# Mutations in a nanobody designed against a GntR family transcriptional regulator

Target, a GntR family transcriptional regulator from Streptosporangiaceae (possibly a single domain): MGTPLIPRRTPLYQEIANGIIEEIRRGAIKVNRRIPSEKTLMQRYGVSKLTARHAVAFLRERGWVFTVPYRGTYVNQPEKWPEENRGS

Starting nanobody, numbered sequentially along the chain: DVQLVESGGGLVQPGGSLRLSCAYSGSTSSISVVDWYRQAPGKERELVAGIIFGPEGYADSTNYADSVKGRFTISRDSAKNTVYLQMNSLKPEDTAVYYCNAADSVGDDEYEYWGQGTQVTVSS

Co-folded model of the target and the binder:
């Protein structure tokens, strides 16, 4: 893969976030359940802490997840998800 | 293992109130999430309310389905190992079997437990 194509199409942090979004949509990660930790994301995808943190921030900013201090990051209720991704 | 026992269900008129209890027992020290689900006949089970236990010194995090916001309140009494669902202003559409569901976190793993359910019927 040419290195420049990733930045112009889908940044790596967004690819990670999109994978988590798919798990949420198909019910593999249920509402009020933890997404993988930043450490787990680093290990799973072979990425830096900054990239894993960016993926989580992307999810949080768009309403997919929320963070509970010292517990982790959890899937939000579907009413908080981006409108095009809410169950009909 | 963890066992969950729901209680408090029954028959109530529209506008009435019930308080459901979910008592958890067994190896409960790592339980961190308790949710209430409900299932009406012919429908899929749906999340009603959830509580994520805050660590010592921190508040719990609660959330609710839009259909019950302002009417239902989830809370816990950690000394009694019990989570409550206070249901006010009940409507016929709240009729369902209500289940409690708990998550027990060990390291990066989560284990899930379900109760057997308690029937709530709202009928005039």
């Amino acid at each position: 893969m040419g290195t420049p194509l990733i930045p112009r199409r889908t940044p790596l942090y967004q690819e990670i976030a999109n994978g988590i979004i798919e798990e949420i949509r198909r019910g593999a990660i249920k509402v009020n359940r933890r997404i993988p930790s930043e450490k787990t994301l680093m290990q799973r995808y072979g990425v830096s802490k900054l990239t894993a943190r960016h993926a989580v921030a992307f999810l949080r900013e768009r309403g997919w997840v929320f963070t509970v201090p010292y517990r982790g990051t959890y899937v939000n209720q579907p009413e908080k998800w981006p409108e095009e991704n809410r169950g009909s | 293992d963890v066992q969950l026992v729901e209680s408090g269900g029954g028959l109530v008129q529209p506008g009435g109130s019930l308080r459901l209890s979910c008592a958890y027992s067994g190896s409960t020290s790592s339980i961190s999430v308790v949710d209430w689900y409900r299932q009406a006949p012919g429908k899929e089970r749906e999340l009603v309310a959830g509580i994520i236990f805050g660590p010592e010194g921190y508040a719990d995090s609660t959330n609710y389905a839009d259909s019950v916001k302002g009417r239902f309140t989830i809370s816990r009494d950690s000394a009694k190992n019990t989570v409550y669902l206070q249901m006010n202003s009940l409507k016929p559409e709240d009729t369902a079997v209500y289940y409690c569901n708990a998550a027990d976190s060990v390291g990066d793993d989560e284990y899930e437990y379900w109760g057997q359910g308690t029937q709530v019927t709202v009928s005039s």

All structures and binding changes described here are computational predictions, not measurements.

1. With Val33Thr, the predicted association of the binder with the target seems to hold. In CDR1, valine and threonine both only graze target Asn32, Arg33 and Tyr74. The two are nearly the same size, and the added hydroxyl finds no evident partner. The starting sequence remains the working design.

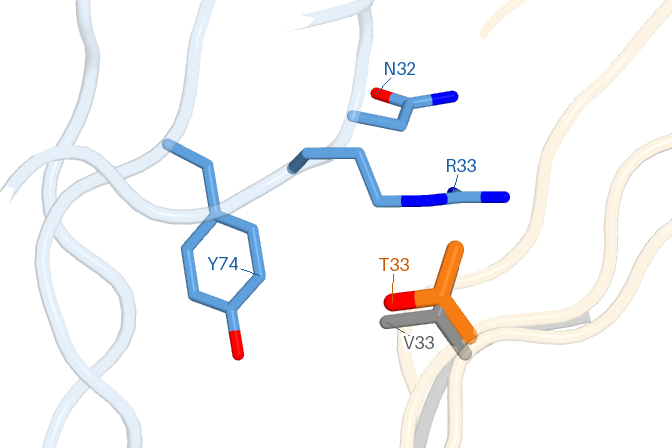
Val33Thr beside target Asn32, Arg33 and Tyr74, with the old side chain in gray, the new one in orange and target residues in blue. Throughout, dashed lines are the polar contacts of just the one model drawn; the description keeps to bonds found in a majority of the models.

2. Val33Gln/Asp108Gln is predicted to be detrimental to binding. Gln33 hydrogen-bonds to the backbone of target Asn32, while CDR3 residue 108 stays near target Ser37 and Thr40 but loses its slight contact with Arg34. Elsewhere, binder Leu47, Ile52 and Tyr58 gain contacts, and Ala103 comes away from target Arg33. The gains may not offset weaker engagement of these arginines, though neither mutation can be singled out. The pair is dropped.

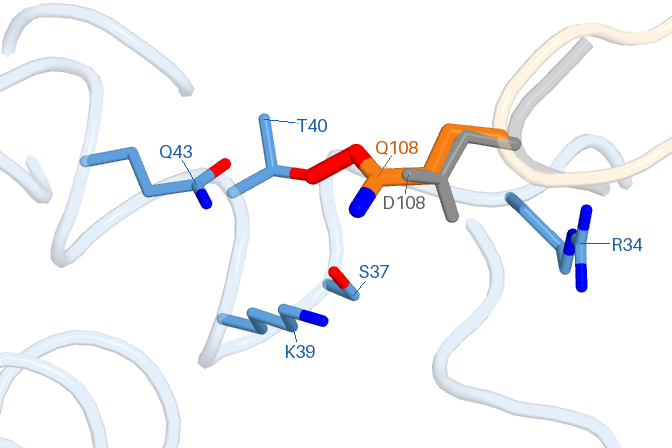
Asp108Gln with target Arg34, Ser37, Lys39, Thr40 and Gln43.

3. With Gly50Tyr in place, the binder is predicted to fall far short of the working design. Gly50, in CDR2, lightly touches target Asn32, and the mutant cannot be placed reliably on the target. A plausible reading is that the close approach here leaves no room for an aromatic ring. Glycine stays.

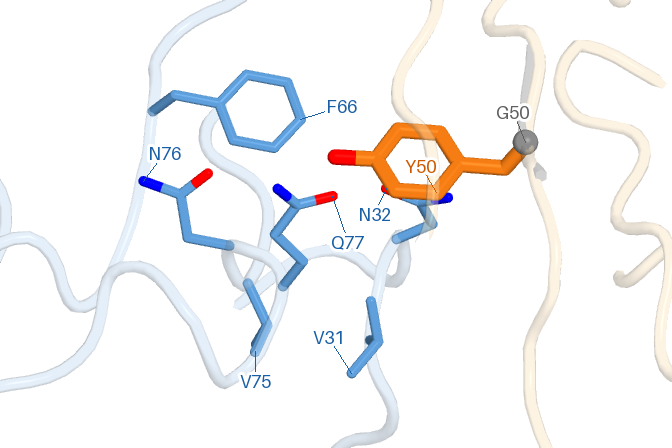
Gly50Tyr laid onto the earlier design's pose, near target Val31, Asn32, Phe66 and Gln77.

4. With Gly54Asp/Gly107Ile, modelled association deteriorates sharply. Beforehand, Gly54 in CDR2 brushes target Arg71, and Gly107 in CDR3 forms a backbone hydrogen bond to target Arg34. The mutant has no dependable binding mode. Glycine permits backbone conformations that other residues resist, so either loop may be distorted. Both mutations are discarded.

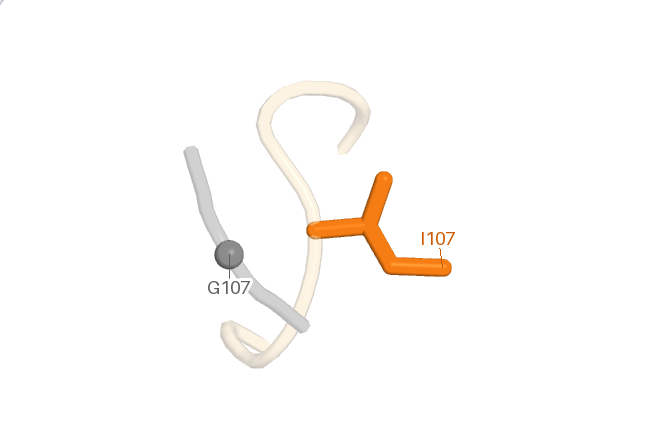
Gly107Ile, with no target residue close enough to be drawn.

5. Applied to this binder, Val33Met/Glu112Asp is predicted to impair binding. It lengthens a side chain that skirts target Asn32, Arg33 and Tyr74, and shortens a CDR3 acid that forms a salt bridge with target Arg33. The resulting complex is too uncertain to show which change matters, and the working design stands.

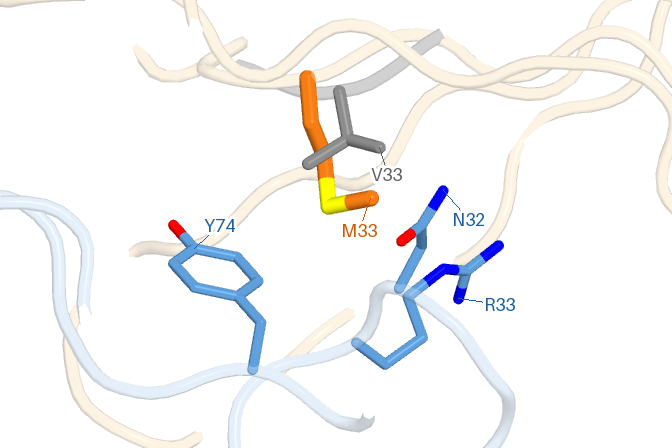
Val33Met near target Asn32, Arg33 and Tyr74.

6. The Val33Met/Asp109Glu binder underperforms the working design in the prediction. Met33 rests against target Asn32, while Glu109 lacks the faint contact that aspartate made with target Arg34. Binder Asn63 gains a hydrogen bond to target Gln77, but Ala103 again leaves target Arg33. The longer residue 33 may be displacing nearby contacts, although the mutations are not separated here. Neither is kept.

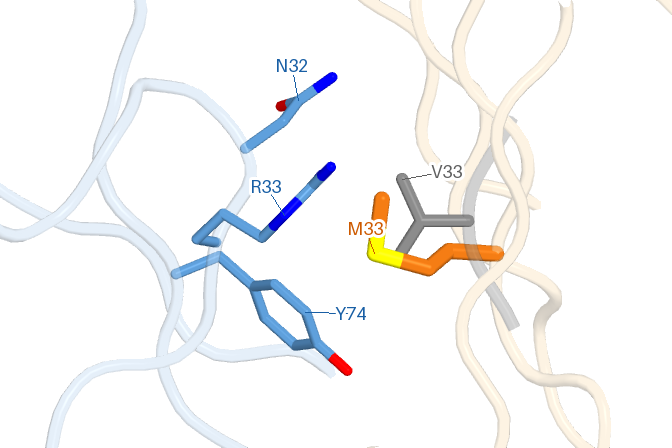
Val33Met with target Asn32, Arg33 and Tyr74.

7. With Glu110Asp, predicted association improves. This CDR3 residue forms a salt bridge with target Arg34 both before and after, so the contacts alone do not explain the gain. Aspartate is one methylene shorter and may hold the same charge pair with less flexibility to lose. This becomes the working design.

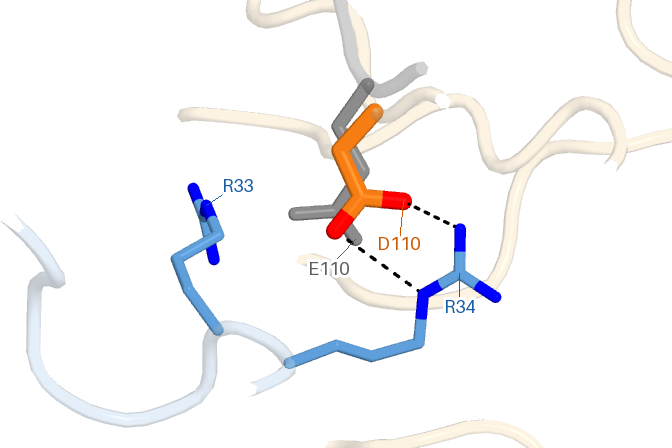
Glu110Asp with target Arg33 and Arg34.

8. Asp35Ser/Phe53Glu is predicted to be strongly detrimental. Asp35 in CDR1 hydrogen-bonds to target Asn32 and pairs with target Arg33, whereas serine retains only a glancing contact with Asn32. Glu53 in CDR2 keeps the backbone hydrogen bond to target Arg71 and adds a salt bridge to it. Binder Gly107 also loses its bond to target Arg34. The new charge pair apparently cannot make up for the losses along target residues 32 to 34, although removing the phenyl ring may contribute too. The pair is rejected.

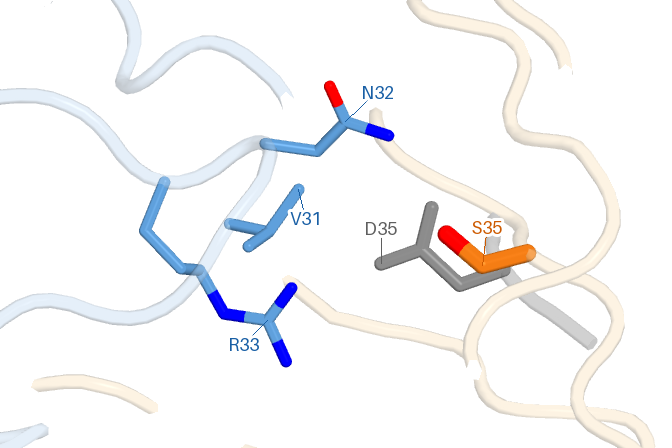
Asp35Ser with target Val31, Asn32 and Arg33.

9. With Asp104Ala/Glu112Asp in place, the binder is predicted to outperform the working design. Residue 104 in CDR3 makes no lasting target contact in either form, and Asp112 preserves the salt bridge to target Arg33. The contacts leave the gain unexplained, and it cannot be assigned to either mutation. Glu112Asp also appeared in design 5, so its value may depend on the accompanying changes. Both mutations are carried forward.

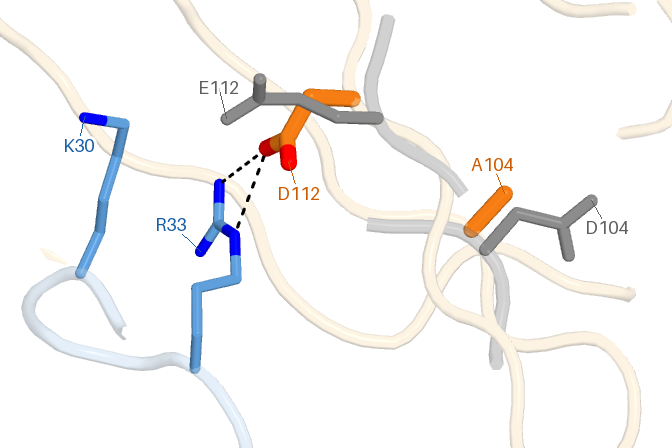
Glu112Asp and Asp104Ala with target Lys30 and Arg33.

10. With Gly107Gln/Asp109Glu, computed association seems to deteriorate. Gln107 retains the backbone hydrogen bond to target Arg34, and Glu109, like aspartate, only skims that arginine. No change in contacts accounts for the decline, though a cost to the shape of CDR3 is possible. The working design is unchanged.

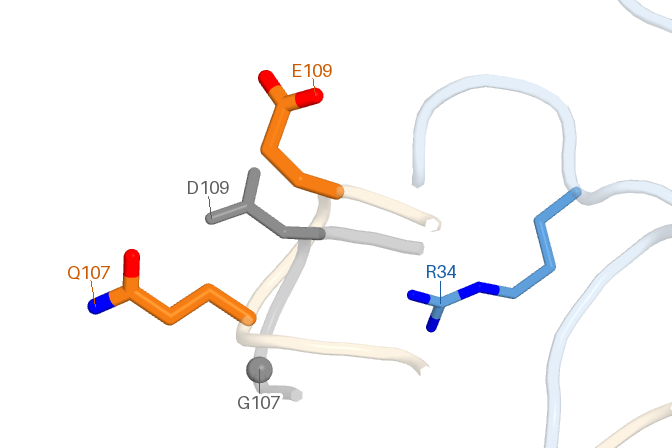
Gly107Gln and Asp109Glu with target Arg34.

11. Ser105Asn/Asp108Phe is expected to weaken binding. Residue 105 remains at the fringe of target Arg34, but Phe108 gives up the aspartate's light contact with it and finds no stable replacement. Binder Gly107 loses its hydrogen bond to that arginine, and binder Tyr58 separates from target Pro69. An acid may suit this basic patch better than a phenyl ring does, but Asn105 could share responsibility. Neither is retained.

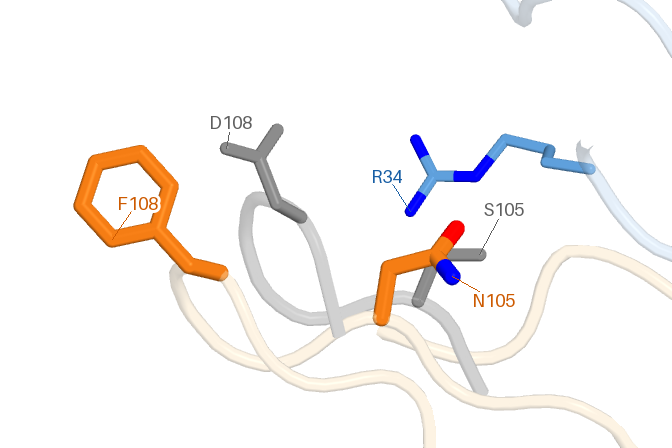
Asp108Phe and Ser105Asn with target Arg34.

12. The Ser32Thr/Pro55Val binder surpasses the working design in the prediction. In the working design, Ser32 in CDR1 sits only loosely by target Arg71 and Tyr74, and Pro55 in CDR2 by target Pro69, Tyr70 and Arg71. Thr32 now presses against Arg71, and Val55 against both Tyr70 and Arg71. These compact, branched side chains probably fit well against the tyrosine ring and the aliphatic stem of the arginine. Their separate contributions are unknown, and both enter the working design.

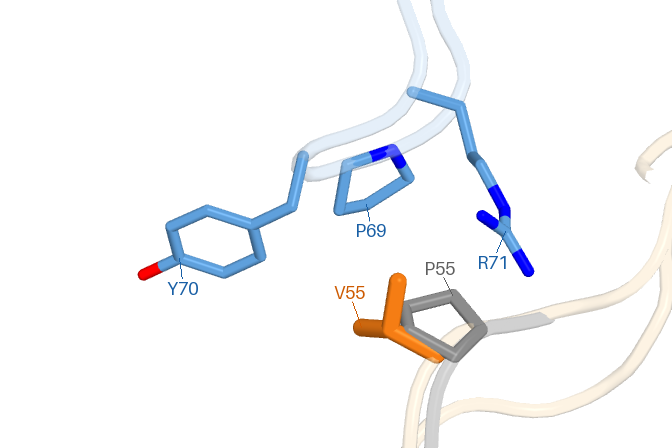
Pro55Val with target Pro69, Tyr70 and Arg71.

13. With Asp109Tyr/Asp110Tyr, predicted association deteriorates severely. Asp109 lies at the edge of target Arg34 and Asp110 forms a salt bridge with it, whereas the mutant yields no credible complex. Tyrosine cannot supply that charge pair, and the adjacent rings may also crowd the loop. Both aspartates stay.

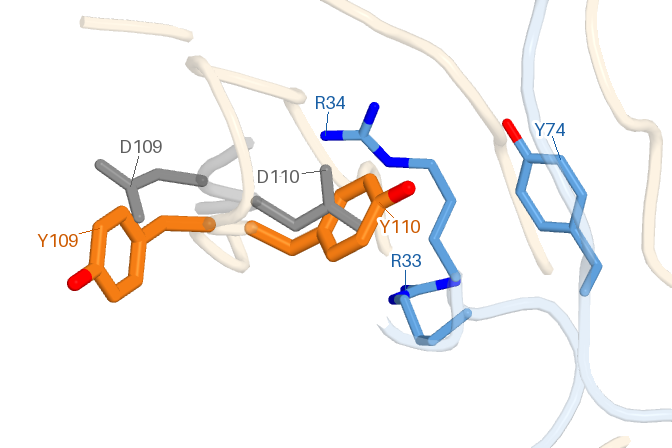
Asp110Tyr and Asp109Tyr laid onto the earlier design's pose, near target Arg33, Arg34 and Tyr74.

14. Ile52Trp/Asp109Glu is predicted to be highly detrimental. Ile52 in CDR2 lies against Phe66, Val68 and Tyr74 on the target's strands; tryptophan keeps these contacts and also reaches target Asn32. Residue 109 still just brushes target Arg34. Binder Tyr58 gains a hydrogen bond to target Tyr70, but framework Leu47 loses target Val31, and framework Lys69 comes near the like-charged target Lys80. The large indole may shift the binder's seating, although an effect of Glu109 cannot be excluded. The pair is dropped.

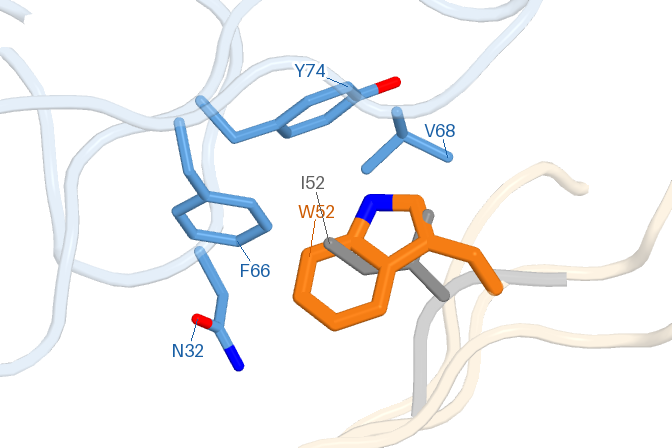
Ile52Trp with target Asn32, Phe66, Val68 and Tyr74.

15. With Gly54Glu in place, the binder is predicted to underperform the working design. Where glycine grazed target Arg71, glutamate lies against target Val68 and Pro69 and forms no salt bridge. Binder Val55 loses contact with target Arg71, and binder Tyr58 with target Pro69. The acid thus meets a nonpolar surface and seems to unsettle its CDR2 neighbors. Glycine is kept.

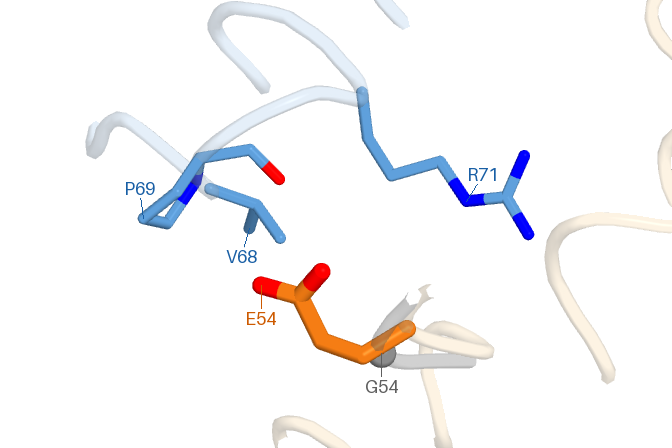
Gly54Glu with target Val68, Pro69 and Arg71.

16. With Val33Met alone, modelled association deteriorates greatly. Methionine makes fuller contact than valine with target Asn32 and Arg33. In the framework, Asn63 gains a hydrogen bond to target Gln77 while Tyr64 loses its backbone bond to the same residue. This suggests that the longer side chain shifts the binder, consistent with designs 2, 5 and 6 and with the tolerance of threonine. Valine is retained.

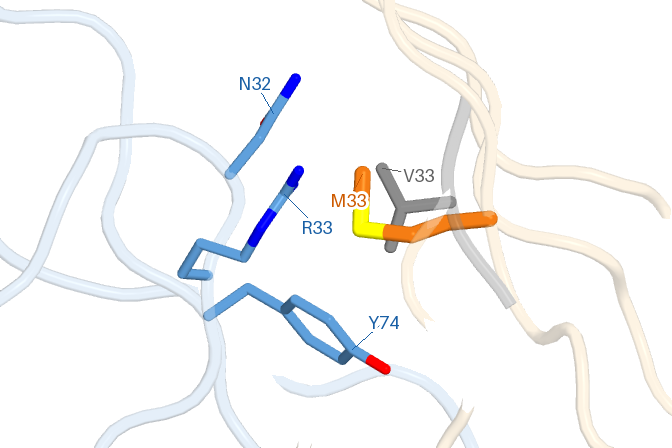
Val33Met alongside target Asn32, Arg33 and Tyr74.

17. Phe53Trp/Asn101Asp is predicted to be roughly neutral for binding. Trp53 preserves the backbone hydrogen bond to target Arg71, which needs no particular side chain. In CDR3, Asp101 replaces a hydrogen bond to target Arg33 with salt bridges to target Lys30 and Arg33, and binder Ile52 gains contact with target Asn32. The contacts do not show why this brings no benefit; the cost of desolvating another charge or opposing effects of the mutations could be responsible. The working design stands.

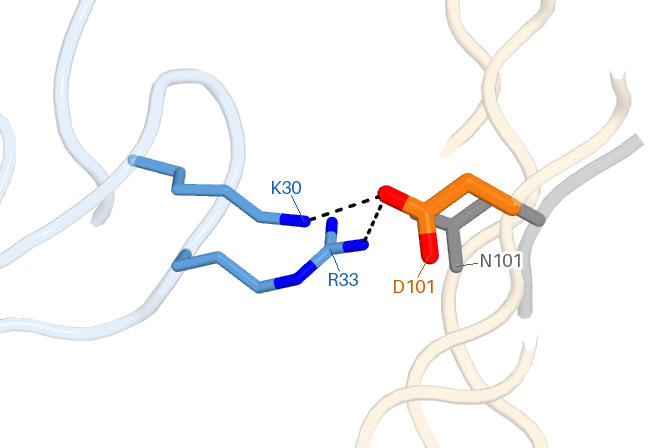
Asn101Asp with target Lys30 and Arg33.

The best binder overall is design 12, which carries Ser32Thr/Pro55Val/Asp104Ala/Glu110Asp/Glu112Asp. It has a confidently modelled interface and is predicted to bind far better than the starting nanobody.

Final sequence: DVQLVESGGGLVQPGGSLRLSCAYSGSTSSITVVDWYRQAPGKERELVAGIIFGVEGYADSTNYADSVKGRFTISRDSAKNTVYLQMNSLKPEDTAVYYCNAAASVGDDDYDYWGQGTQVTVSS

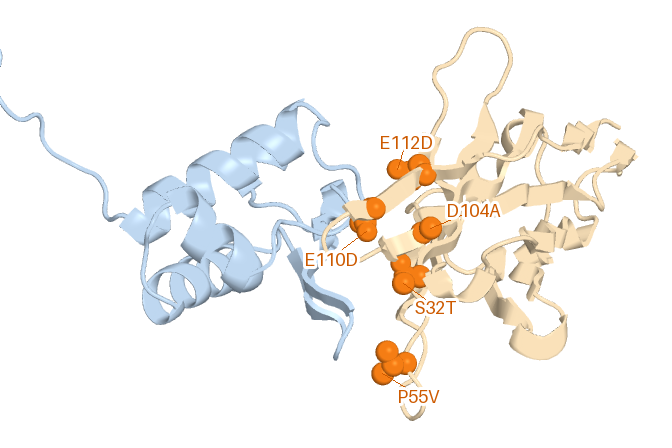
The whole final complex, with the target in pale blue, the binder in pale orange and the side chains that differ from the start as orange spheres.

Against this target, the predictions favor short acidic side chains facing the basic loop that contains Arg33 and Arg34. Binder Asp35 and Asp112 pair with target Arg33, supported by Asn101 and Ala103. Binder Asp110 pairs with target Arg34, which also bonds to the Gly107 backbone, while Asp108 hydrogen-bonds to target Thr40. Aspartate is preferred to glutamate at binder position 110, the only gain traced to a single mutation.

The neighboring surface favors shape complementarity with moderately sized residues. Binder Ile52 covers target Phe66, Val68 and Tyr74, while Thr32, Val55, Tyr58 and the Phe53 backbone engage the target loop from Pro69 to Arg71. The framework adds Leu47 against target Val31, and hydrogen bonds from Asn63 and Tyr64 to target Asn32 and Gln77, respectively.

The predictions favor keeping binder position 33 small, as valine or threonine, and positions 50 and 54 as glycine. Evidence from paired mutations also argues against replacing Gly107, enlarging Ile52 or removing the acids at 35, 108 and 110. Extra contacts or salt bridges do not by themselves improve predicted binding, particularly when existing contacts are lost in exchange.